Interviewer: The target is the contractile injection system tape measure protein from Photorhabdus temperata: MPKQTPLYQINNAGILVLWPMIPALFNQFGLLDDKIFIHHQAQLSAINFLNYLIWGNEEIQTEQNILNNVLCGLTADEIIQLTPLEPEKELIIDQWLNTIISQLPGWKKLTRNDARQLFLQRPGELLISDQEIKITVQHQPFDVLLTNWPWPLNIAKFPWLDRHLLIDWQNI

The starting nanobody, numbered sequentially like the target, is: QVQLVESGGGLVQAGGSLRLSCAASGSISSFNVAGWYRQAPGKQRELVAAIFAGGSLYYADSVKGRFTLSRDNAKNTVYLQMNSLKPEDTAVYYCNVGLSESYWGQGTQVTVSS

Modelled complex:
């Protein structure tokens, strides 16, 4: 085999429950033009915004960026230094998440902290190959809250990525 | 290691009330997630009510207004107050707690006669 297929342990596999809404967040911050990141700095900003979306103001280390790097079109191993967001940007992301929580059938009564802790911070595994990106998401008994979810959870598609993400929620 | 003991089940007439308790034995510093599930014969287990660390409360539509979930952190105990019981509430009720490691109770039977 000419290329190793690395397997990564990740702590935010659950962000993919929101996958169709993520482009709208990036558009709200002007990071995309015609569905493609406008430049490399926009990708770095997107990674920083996803980190805040998932963890809030909790102190999170760079090893938490592996999936976010890939979602934003960078290599999994790239070292990204995150910086604190301005309070205005934090507010926009918090309100965006509040709006989403209020609209989802199983999430209407969740606080932002619970949505983050129960779902966005869900552990999993990331496997990257030339042909596919595969995410395995750790199962929890309260995943019944994802019943009748308004979009597929076994696949994610982003216009700026050349491969679909295949997602296994490990209904075990 | 945590062990959960459910109690408070039994036979009750429709319209009656029961209070289920789920007491943790062993060491739990705090409940991150605590919930009650039920399984009727031939049906899948369903989430009835849950309380999360951030204070969020969930109730299934079929029990809203009739069931109340509460917890007593000093006693490591979660309660489900079930009022206005209906025959369709008949099931084995299970307590589940934890997030990183999840623990299940043995189940307690609730039977509501018409």
């Amino acid at each position: 085999m000419p290329k190793q297929t690395p397997l990564y342990q990740i702590n935010n596999a659950g962000i993919l429950v929101l996958w169709p809404m993520i482009p709208a967040l990036f558009n709200q911050f002007g990071l995309l033009d015609d569905k493609i990141f406008i430049h490399h700095q926009a990708q770095l900003s997107a990674i920083n915004f996803l980190n805040y979306l998932i963890w809030g103001n909790e102190e999170i280390q760079t090893e938490q960026n592996i999936l976010n790097n890939v979602l934003c079109g960078l290599t999994a191993d790239e070292i990204i230094q995150l910086t604190p967001l301005e309070p205005e940007k934090e507010l926009i992301i918090d309100q965006w998440l509040n709006t989403i929580i209020s609209q989802l059938p199983g999430w209407k009564k969740l606080t932002r902290n619970d949505a983050r802790q129960l779902f966005l911070q869900r552990p999993g595994e990331l496997l990257i190959s030339d042909q596919e990106i595969k995410i395995t998401v750790q199962h929890q008994p309260f995943d019944v809250l994802l019943t009748n979810w308004p979009w597929p959870l076994n696949i994610a598609k982003f216009p700026w990525l050349d491969r679909h993400l295949l997602i296994d929620w490990q209904n075990i | 290691q945590v062990q959960l003991v459910e109690s408070g089940g039994g036979l009750v007439q429709a319209g009656g009330s029961l209070r289920l308790s789920c007491a943790a034995s062993g060491s739990i510093s705090s409940f991150n997630v605590a919930g009650w599930y039920r399984q009727a014969p031939g049906k899948q287990r369903e989430l009835v009510a849950a309380i999360f660390a951030g204070g969020s409360l969930y109730y299934a539509d079929s029990v809203k207004g009739r069931f109340t979930l509460s917890r007593d952190n000093a006693k490591n105990t979660v309660y489900l107050q079930m009022n206005s019981l209906k025959p369709e509430d008949t099931a084995v009720y299970y307590c589940n707690v934890g997030l990183s490691e999840s623990y299940w109770g043995q189940g307690t039977q609730v039977t509501v006669s018409s």

Designer: All structures and binding changes here come from a model's predictions, not from measurements.

Interviewer: I'm thinking about Val33Ile in the binder's CDR1. Is it worth it?

Designer: Probably not; binding is predicted to fall sharply. Val33 rests against the target's Phe142, and with isoleucine the model cannot place the binder reliably. The extra methyl group may fit poorly in these surroundings, though the contacts don't show why. The starting sequence remains the working design.

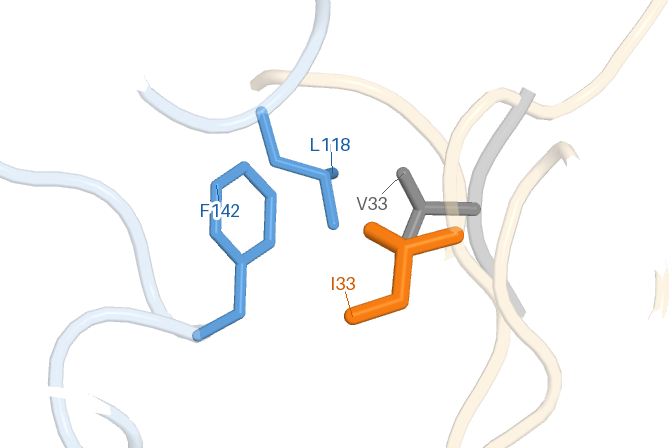
Val33Ile beside the target's Leu118 and Phe142, with the old side chain gray, the new one orange and target residues blue. The close-ups each come from a single predicted structure, whose polar contacts are dashed; the text counts only contacts that most of the models share.

Interviewer: What does Gly98Tyr, in CDR3, do to binding?

Designer: It is predicted to enhance it. Glycine makes no lasting contact, whereas tyrosine lies against the target's Leu118, Gln140 and Phe142, plausibly covering a largely hydrophobic patch. The binder's Val33 now also reaches Leu118, and its Ser102 hydrogen-bonds to Gln140. In exchange, its Ser56 loses a hydrogen bond to the target's Asp114, and its Leu99 lets go of Gln117 and Gln140. This mutant becomes the working design.

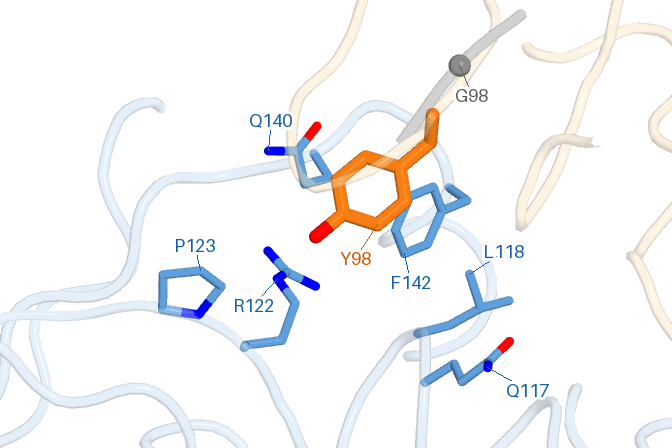
Gly98Tyr with the target's Leu118, Gln140 and Phe142.

Interviewer: Is Asn32Gln/Ser56Ile an upgrade or a downgrade?

Designer: A predicted downgrade, so it is dropped. In CDR1, Asn32 hydrogen-bonds to the target's Gln117, which the longer glutamine only grazes. In CDR2, isoleucine still touches the target's Lys109 but lacks the hydroxyl that lets Ser56 bond to its backbone. Either loss could be responsible.

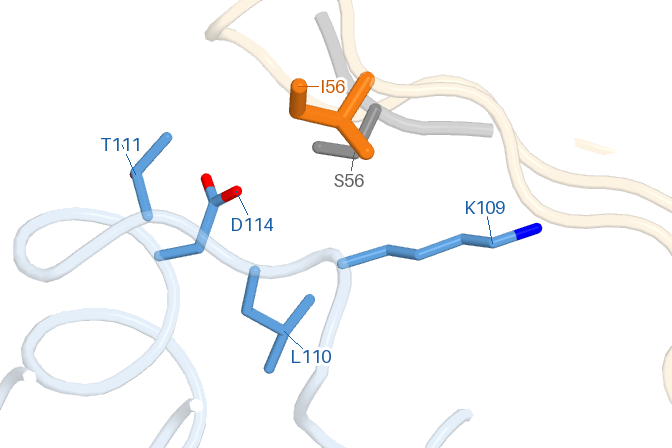
Ser56Ile near the target's Lys109, Leu110, Thr111 and Asp114.

Interviewer: Is Gly54Pro, in CDR2, an improvement over the working design?

Designer: No, it's predicted to be a big step backward, with no dependable binding pose. The backbone of Gly54 hydrogen-bonds to the target's Asp114. Proline has no amide hydrogen to donate and restricts the loop's shape, and either could explain the drop.

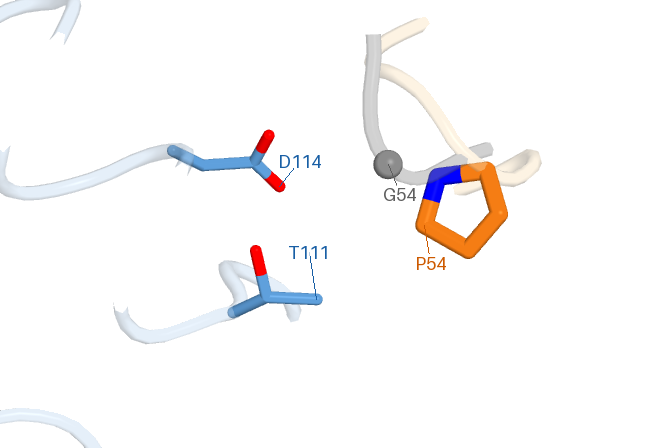
Gly54Pro beside the target's Thr111 and Asp114.

Interviewer: Would Asn32Tyr/Val33Ile be worth making?

Designer: Probably, yes. A large gain in binding is predicted, and both substitutions carry forward. Tyr32 packs against the target's Gln117 in place of a hydrogen bond, and Ile33 keeps valine's contacts with Leu118 and Phe142. The binder's Tyr37 loses a hydrogen bond to the Phe142 backbone. Ile33 fared badly in the starting sequence, so its effect seems to depend on its neighbors, now including Tyr32 and Tyr98. Neither substitution can take sole credit.

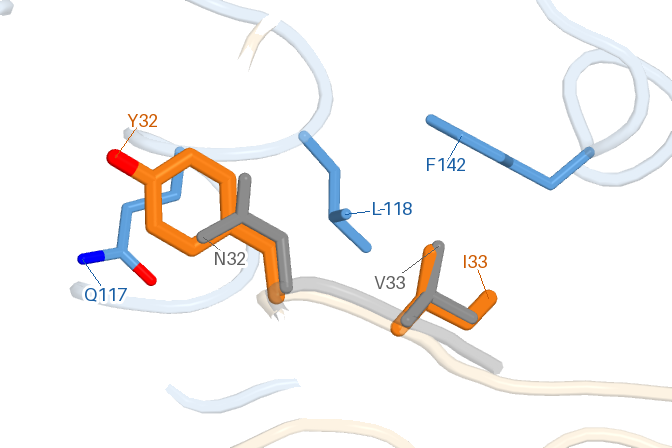
Asn32Tyr/Val33Ile with the target's Gln117, Leu118 and Phe142.

Interviewer: Explain what Phe52Thr/Ala53Pro does in CDR2.

Designer: It severely impairs predicted binding, leaving the binder's position uncertain. Phe52 spans the target's Leu110, Leu118 and Leu145, a hydrophobic cluster that threonine is probably too small to cover. Ala53 only brushes the target's Asp114 and Gln117, but proline there could distort the loop.

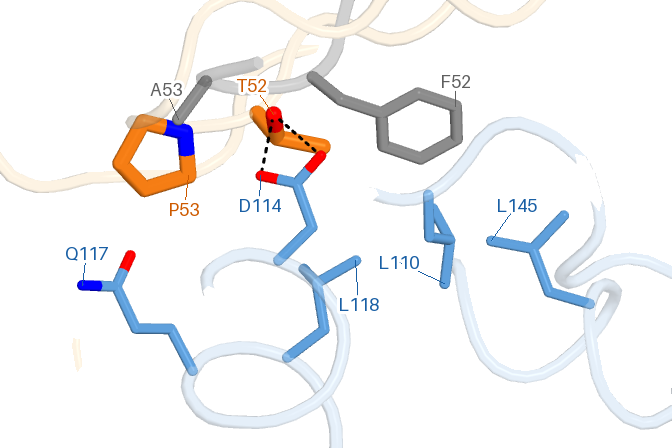
Phe52Thr/Ala53Pro with the target's Leu110, Asp114, Gln117, Leu118 and Leu145.

Interviewer: Does Phe52Tyr/Tyr58Asp count as an upgrade or a downgrade?

Designer: A downgrade, the model predicts. Tyr52 retains phenylalanine's leucine contacts. Asp58, also in CDR2, gives up tyrosine's packing on the target's Leu145 for a salt bridge with Lys109, and the binder's Leu57 gains a backbone hydrogen bond to that lysine. These polar gains may not repay the lost packing, or the new hydroxyl at 52 may sit poorly among leucines.

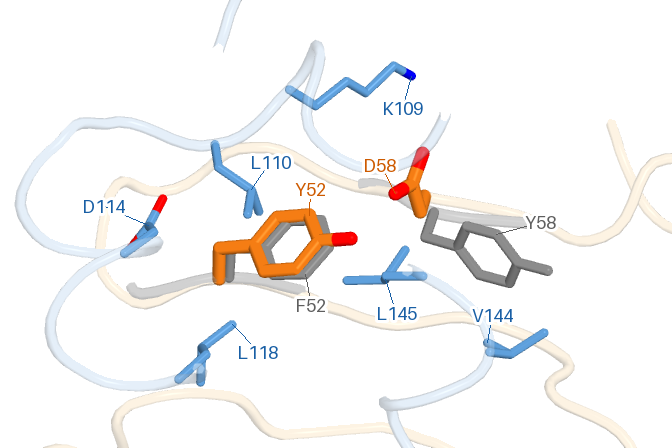
Phe52Tyr/Tyr58Asp with the target's Lys109, Leu110, Leu118 and Leu145.

Interviewer: Does Tyr98Asn improve on the working design?

Designer: No, predicted binding is far weaker, and no convincing pose emerges. Small, polar asparagine presumably cannot replace the ring lying across the target's Leu118, Gln140 and Phe142. Tyr98 stays.

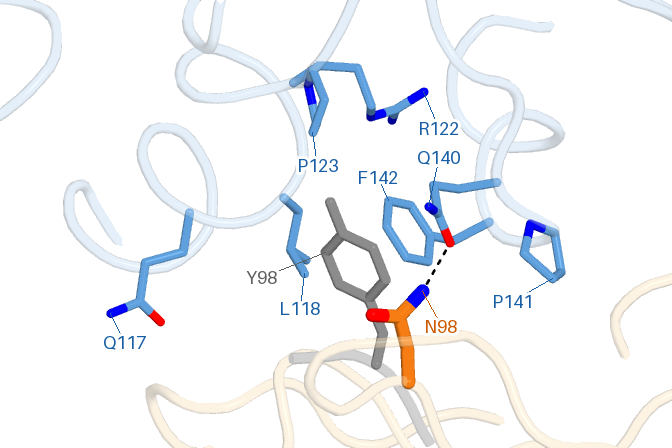
Tyr98Asn with the target's Leu118, Gln140 and Phe142.

Interviewer: Is Ser56Glu worthwhile?

Designer: Probably not; a steep fall in binding is expected. Serine nestles against the target's Lys109 and hydrogen-bonds to its backbone, while glutamate hardly reaches that residue despite their opposite charges. The binder's Gly54 also loses its bond to the target's Asp114. Together with the isoleucine mutant, this suggests that a small hydrogen-bond donor suits the spot.

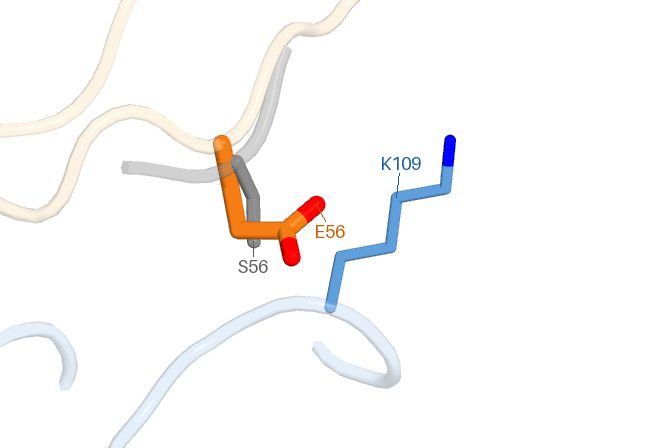
Ser56Glu beside the target's Lys109.

Interviewer: How does Leu57Glu/Tyr98Phe affect binding?

Designer: It is predicted to impair it greatly, and the model finds no trustworthy placement. Leu57, in CDR2, only skims the target's Lys109. Phenylalanine keeps the ring that Tyr98 lays on the target's Leu118, Gln140 and Phe142, so the missing hydroxyl may matter, but so may the new charge at 57.

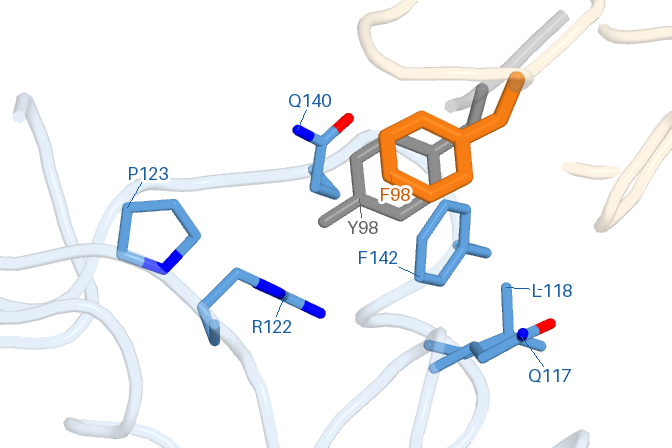
Tyr98Phe with the target's Leu118, Gln140 and Phe142.

Interviewer: Upgrade or downgrade for Ser100Arg, in CDR3?

Designer: A predicted upgrade, which joins the working design. Serine makes only glancing contact with the target's Pro123, Gln138 and Gln140. Arginine's long side chain reaches the target's Asn11 and forms a hydrogen bond, while the binder's Leu57 gains a backbone bond to Lys109. Either could contribute.

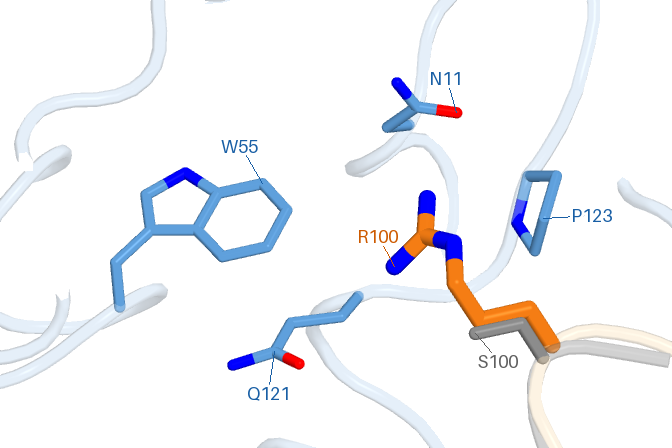
Ser100Arg with the target's Asn11, Trp55, Gln121 and Pro123.

Interviewer: Is Tyr32Trp/Tyr98Phe an improvement?

Designer: No, it's a major step backward in predicted binding, with no reliable pose. Tryptophan may be too bulky where Tyr32 meets the target's Gln117. Both mutants that put Phe98 at the target's Leu118, Gln140 and Phe142 patch fare very badly, which casts suspicion on removing the hydroxyl, though neither isolates that change.

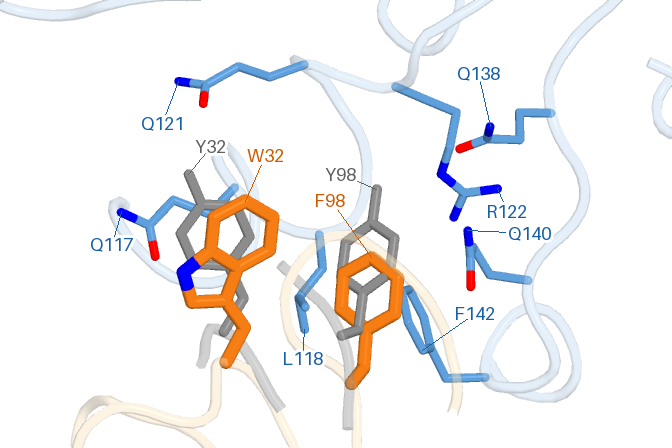
Tyr32Trp/Tyr98Phe with the target's Gln117, Leu118, Gln140 and Phe142.

Interviewer: What about Tyr32Lys/Ala34Ile in CDR1? Worth it?

Designer: Probably, yes. Stronger binding is predicted, and this becomes the working design. Lysine packs against the target's Gln117 as tyrosine does, so a ring seems unnecessary there. Neither alanine nor isoleucine at 34 touches the target consistently, but the binder's framework Leu47 gains contact with the target's Leu145. Ile34 might adjust the binder's internal packing, though its effect can't be separated from the lysine's.

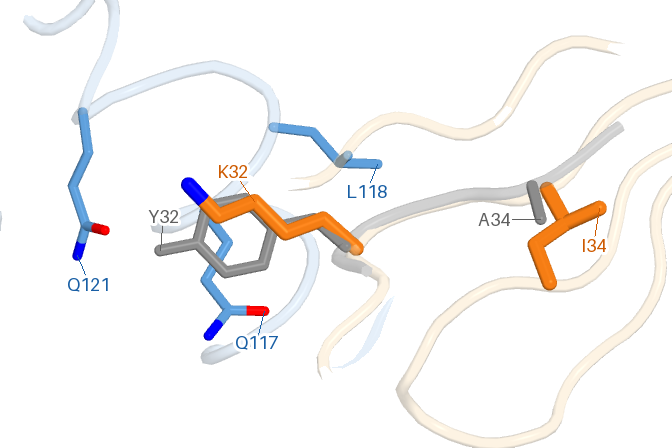
Tyr32Lys/Ala34Ile near the target's Gln117, Leu118 and Gln121.

Interviewer: Explain what Lys32Arg does to binding.

Designer: It leaves predicted binding essentially unchanged. Arginine keeps the packing on the target's Gln117 and adds a hydrogen bond to its backbone, without evident benefit. Lys32 stays.

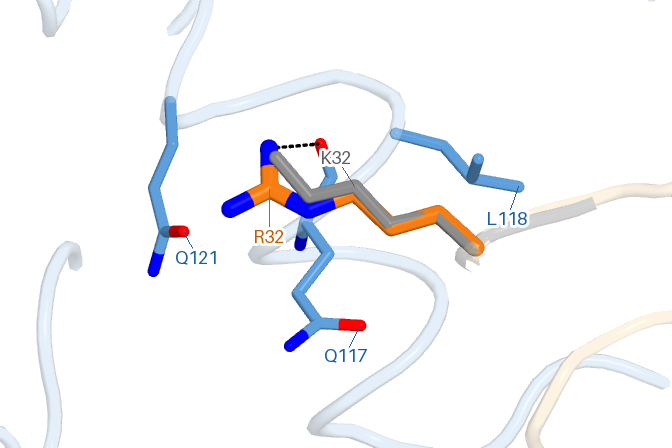
Lys32Arg with the target's Gln117, Leu118 and Gln121.

Interviewer: Is Gly54Gln an upgrade or a downgrade?

Designer: A downgrade in predicted binding. Glutamine leans on the target's Thr111, and the binder's Phe52 gains contact with Asp114, but glycine's backbone hydrogen bond to that aspartate disappears. Given the proline result too, the loop probably needs glycine's flexibility to make that bond.

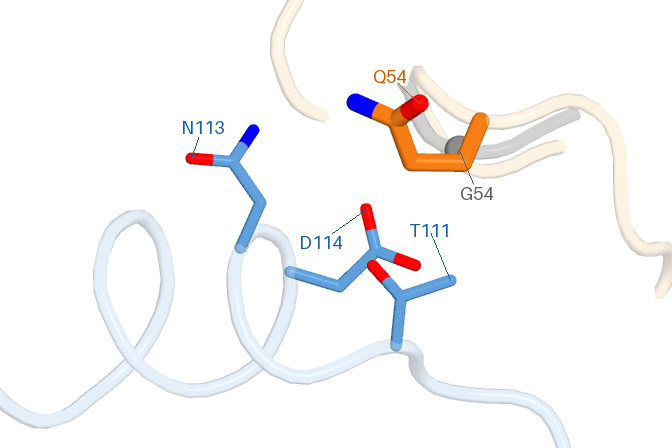
Gly54Gln with the target's Thr111, Asn113 and Asp114.

Interviewer: Does Asn96Lys/Tyr98Glu, in CDR3, beat the working design?

Designer: No, it is predicted to bind far worse, and its pose is unresolved. Asn96 has only marginal contact with the target's Pro141, whereas Tyr98 covers Leu118, Gln140 and Phe142. Replacing that ring with a charge is the likelier cause, judging by Tyr98Asn, although Lys96 may add to it.

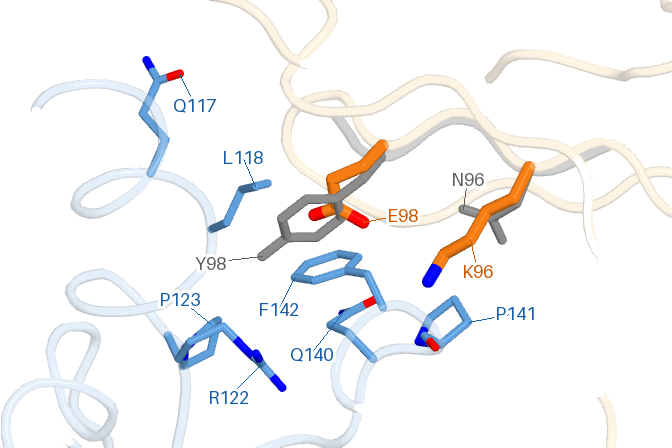
Asn96Lys/Tyr98Glu laid onto the earlier design's pose, with the target's Leu118, Gln140, Pro141 and Phe142.

Interviewer: Is Leu57Val worth a change?

Designer: Not for binding; no real difference is expected. Both residues hydrogen-bond to the target's Lys109 through their own backbone, which probably explains why the shorter side chain matters little. Leu57 stays.

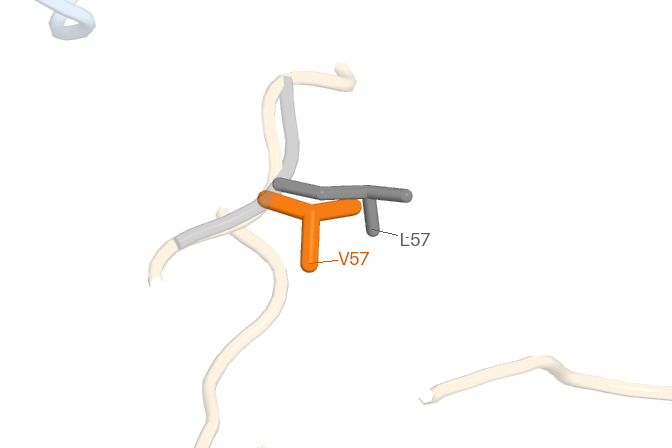
Leu57Val, with no target residue close enough to be drawn.

Interviewer: What does Ala53Gly/Leu57Ile do?

Designer: It leaves predicted binding about where it is, so it isn't kept. Gly53 makes a backbone hydrogen bond to the target's Asp114, which alanine only brushes, and Ile57 preserves the backbone bond to Lys109. Glycine's added flexibility might offset the new bond.

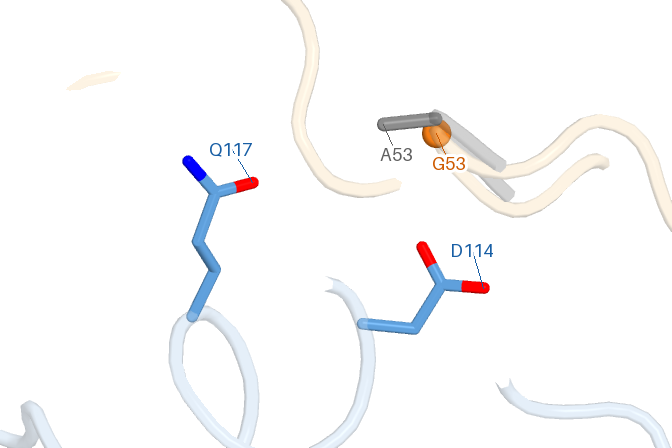
Ala53Gly with the target's Asp114 and Gln117.

Interviewer: Which design comes out best overall?

Designer: The one carrying Asn32Lys/Val33Ile/Ala34Ile/Gly98Tyr/Ser100Arg. It is predicted to bind far better than the start, with a confidently modelled interface. Its sequence is: QVQLVESGGGLVQAGGSLRLSCAASGSISSFKIIGWYRQAPGKQRELVAAIFAGGSLYYADSVKGRFTLSRDNAKNTVYLQMNSLKPEDTAVYYCNVYLRESYWGQGTQVTVSS

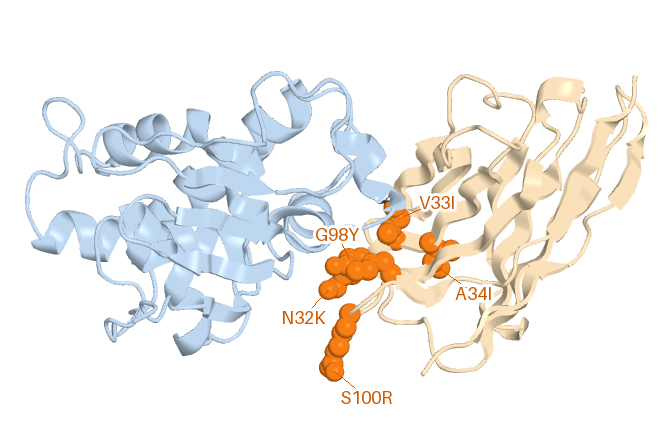
The whole final complex, with the target pale blue, the binder pale orange and side chains that differ from the start as orange spheres.

Interviewer: What does this target want from a binder?

Designer: The predictions favor broad hydrophobic coverage. The binder's Tyr98 and Ile33 share the target's Leu118 and Phe142, while Phe52 spans Leu110, Leu118 and Leu145. The binder's Tyr58 and Leu47 add packing around Leu145, and its framework Tyr37 and Trp104 rest on Pro141.

Around that core, they favor Gly54 and Ser56 in the binder, hydrogen-bonding to the target's Asp114 and Lys109. Binder position 32 suits lysine or arginine against Gln117, and 57 accepts leucine, valine or isoleucine. Arg100 is favored too, although its bond to the target's Asn11 is not a steady feature of the final model.

They disfavor replacing Tyr98, losing the rings at 52 or 58, putting proline in the CDR2 turn and enlarging 54 or 56, though some of this rests on paired substitutions. An added hydrogen bond or salt bridge does not by itself bring a predicted gain.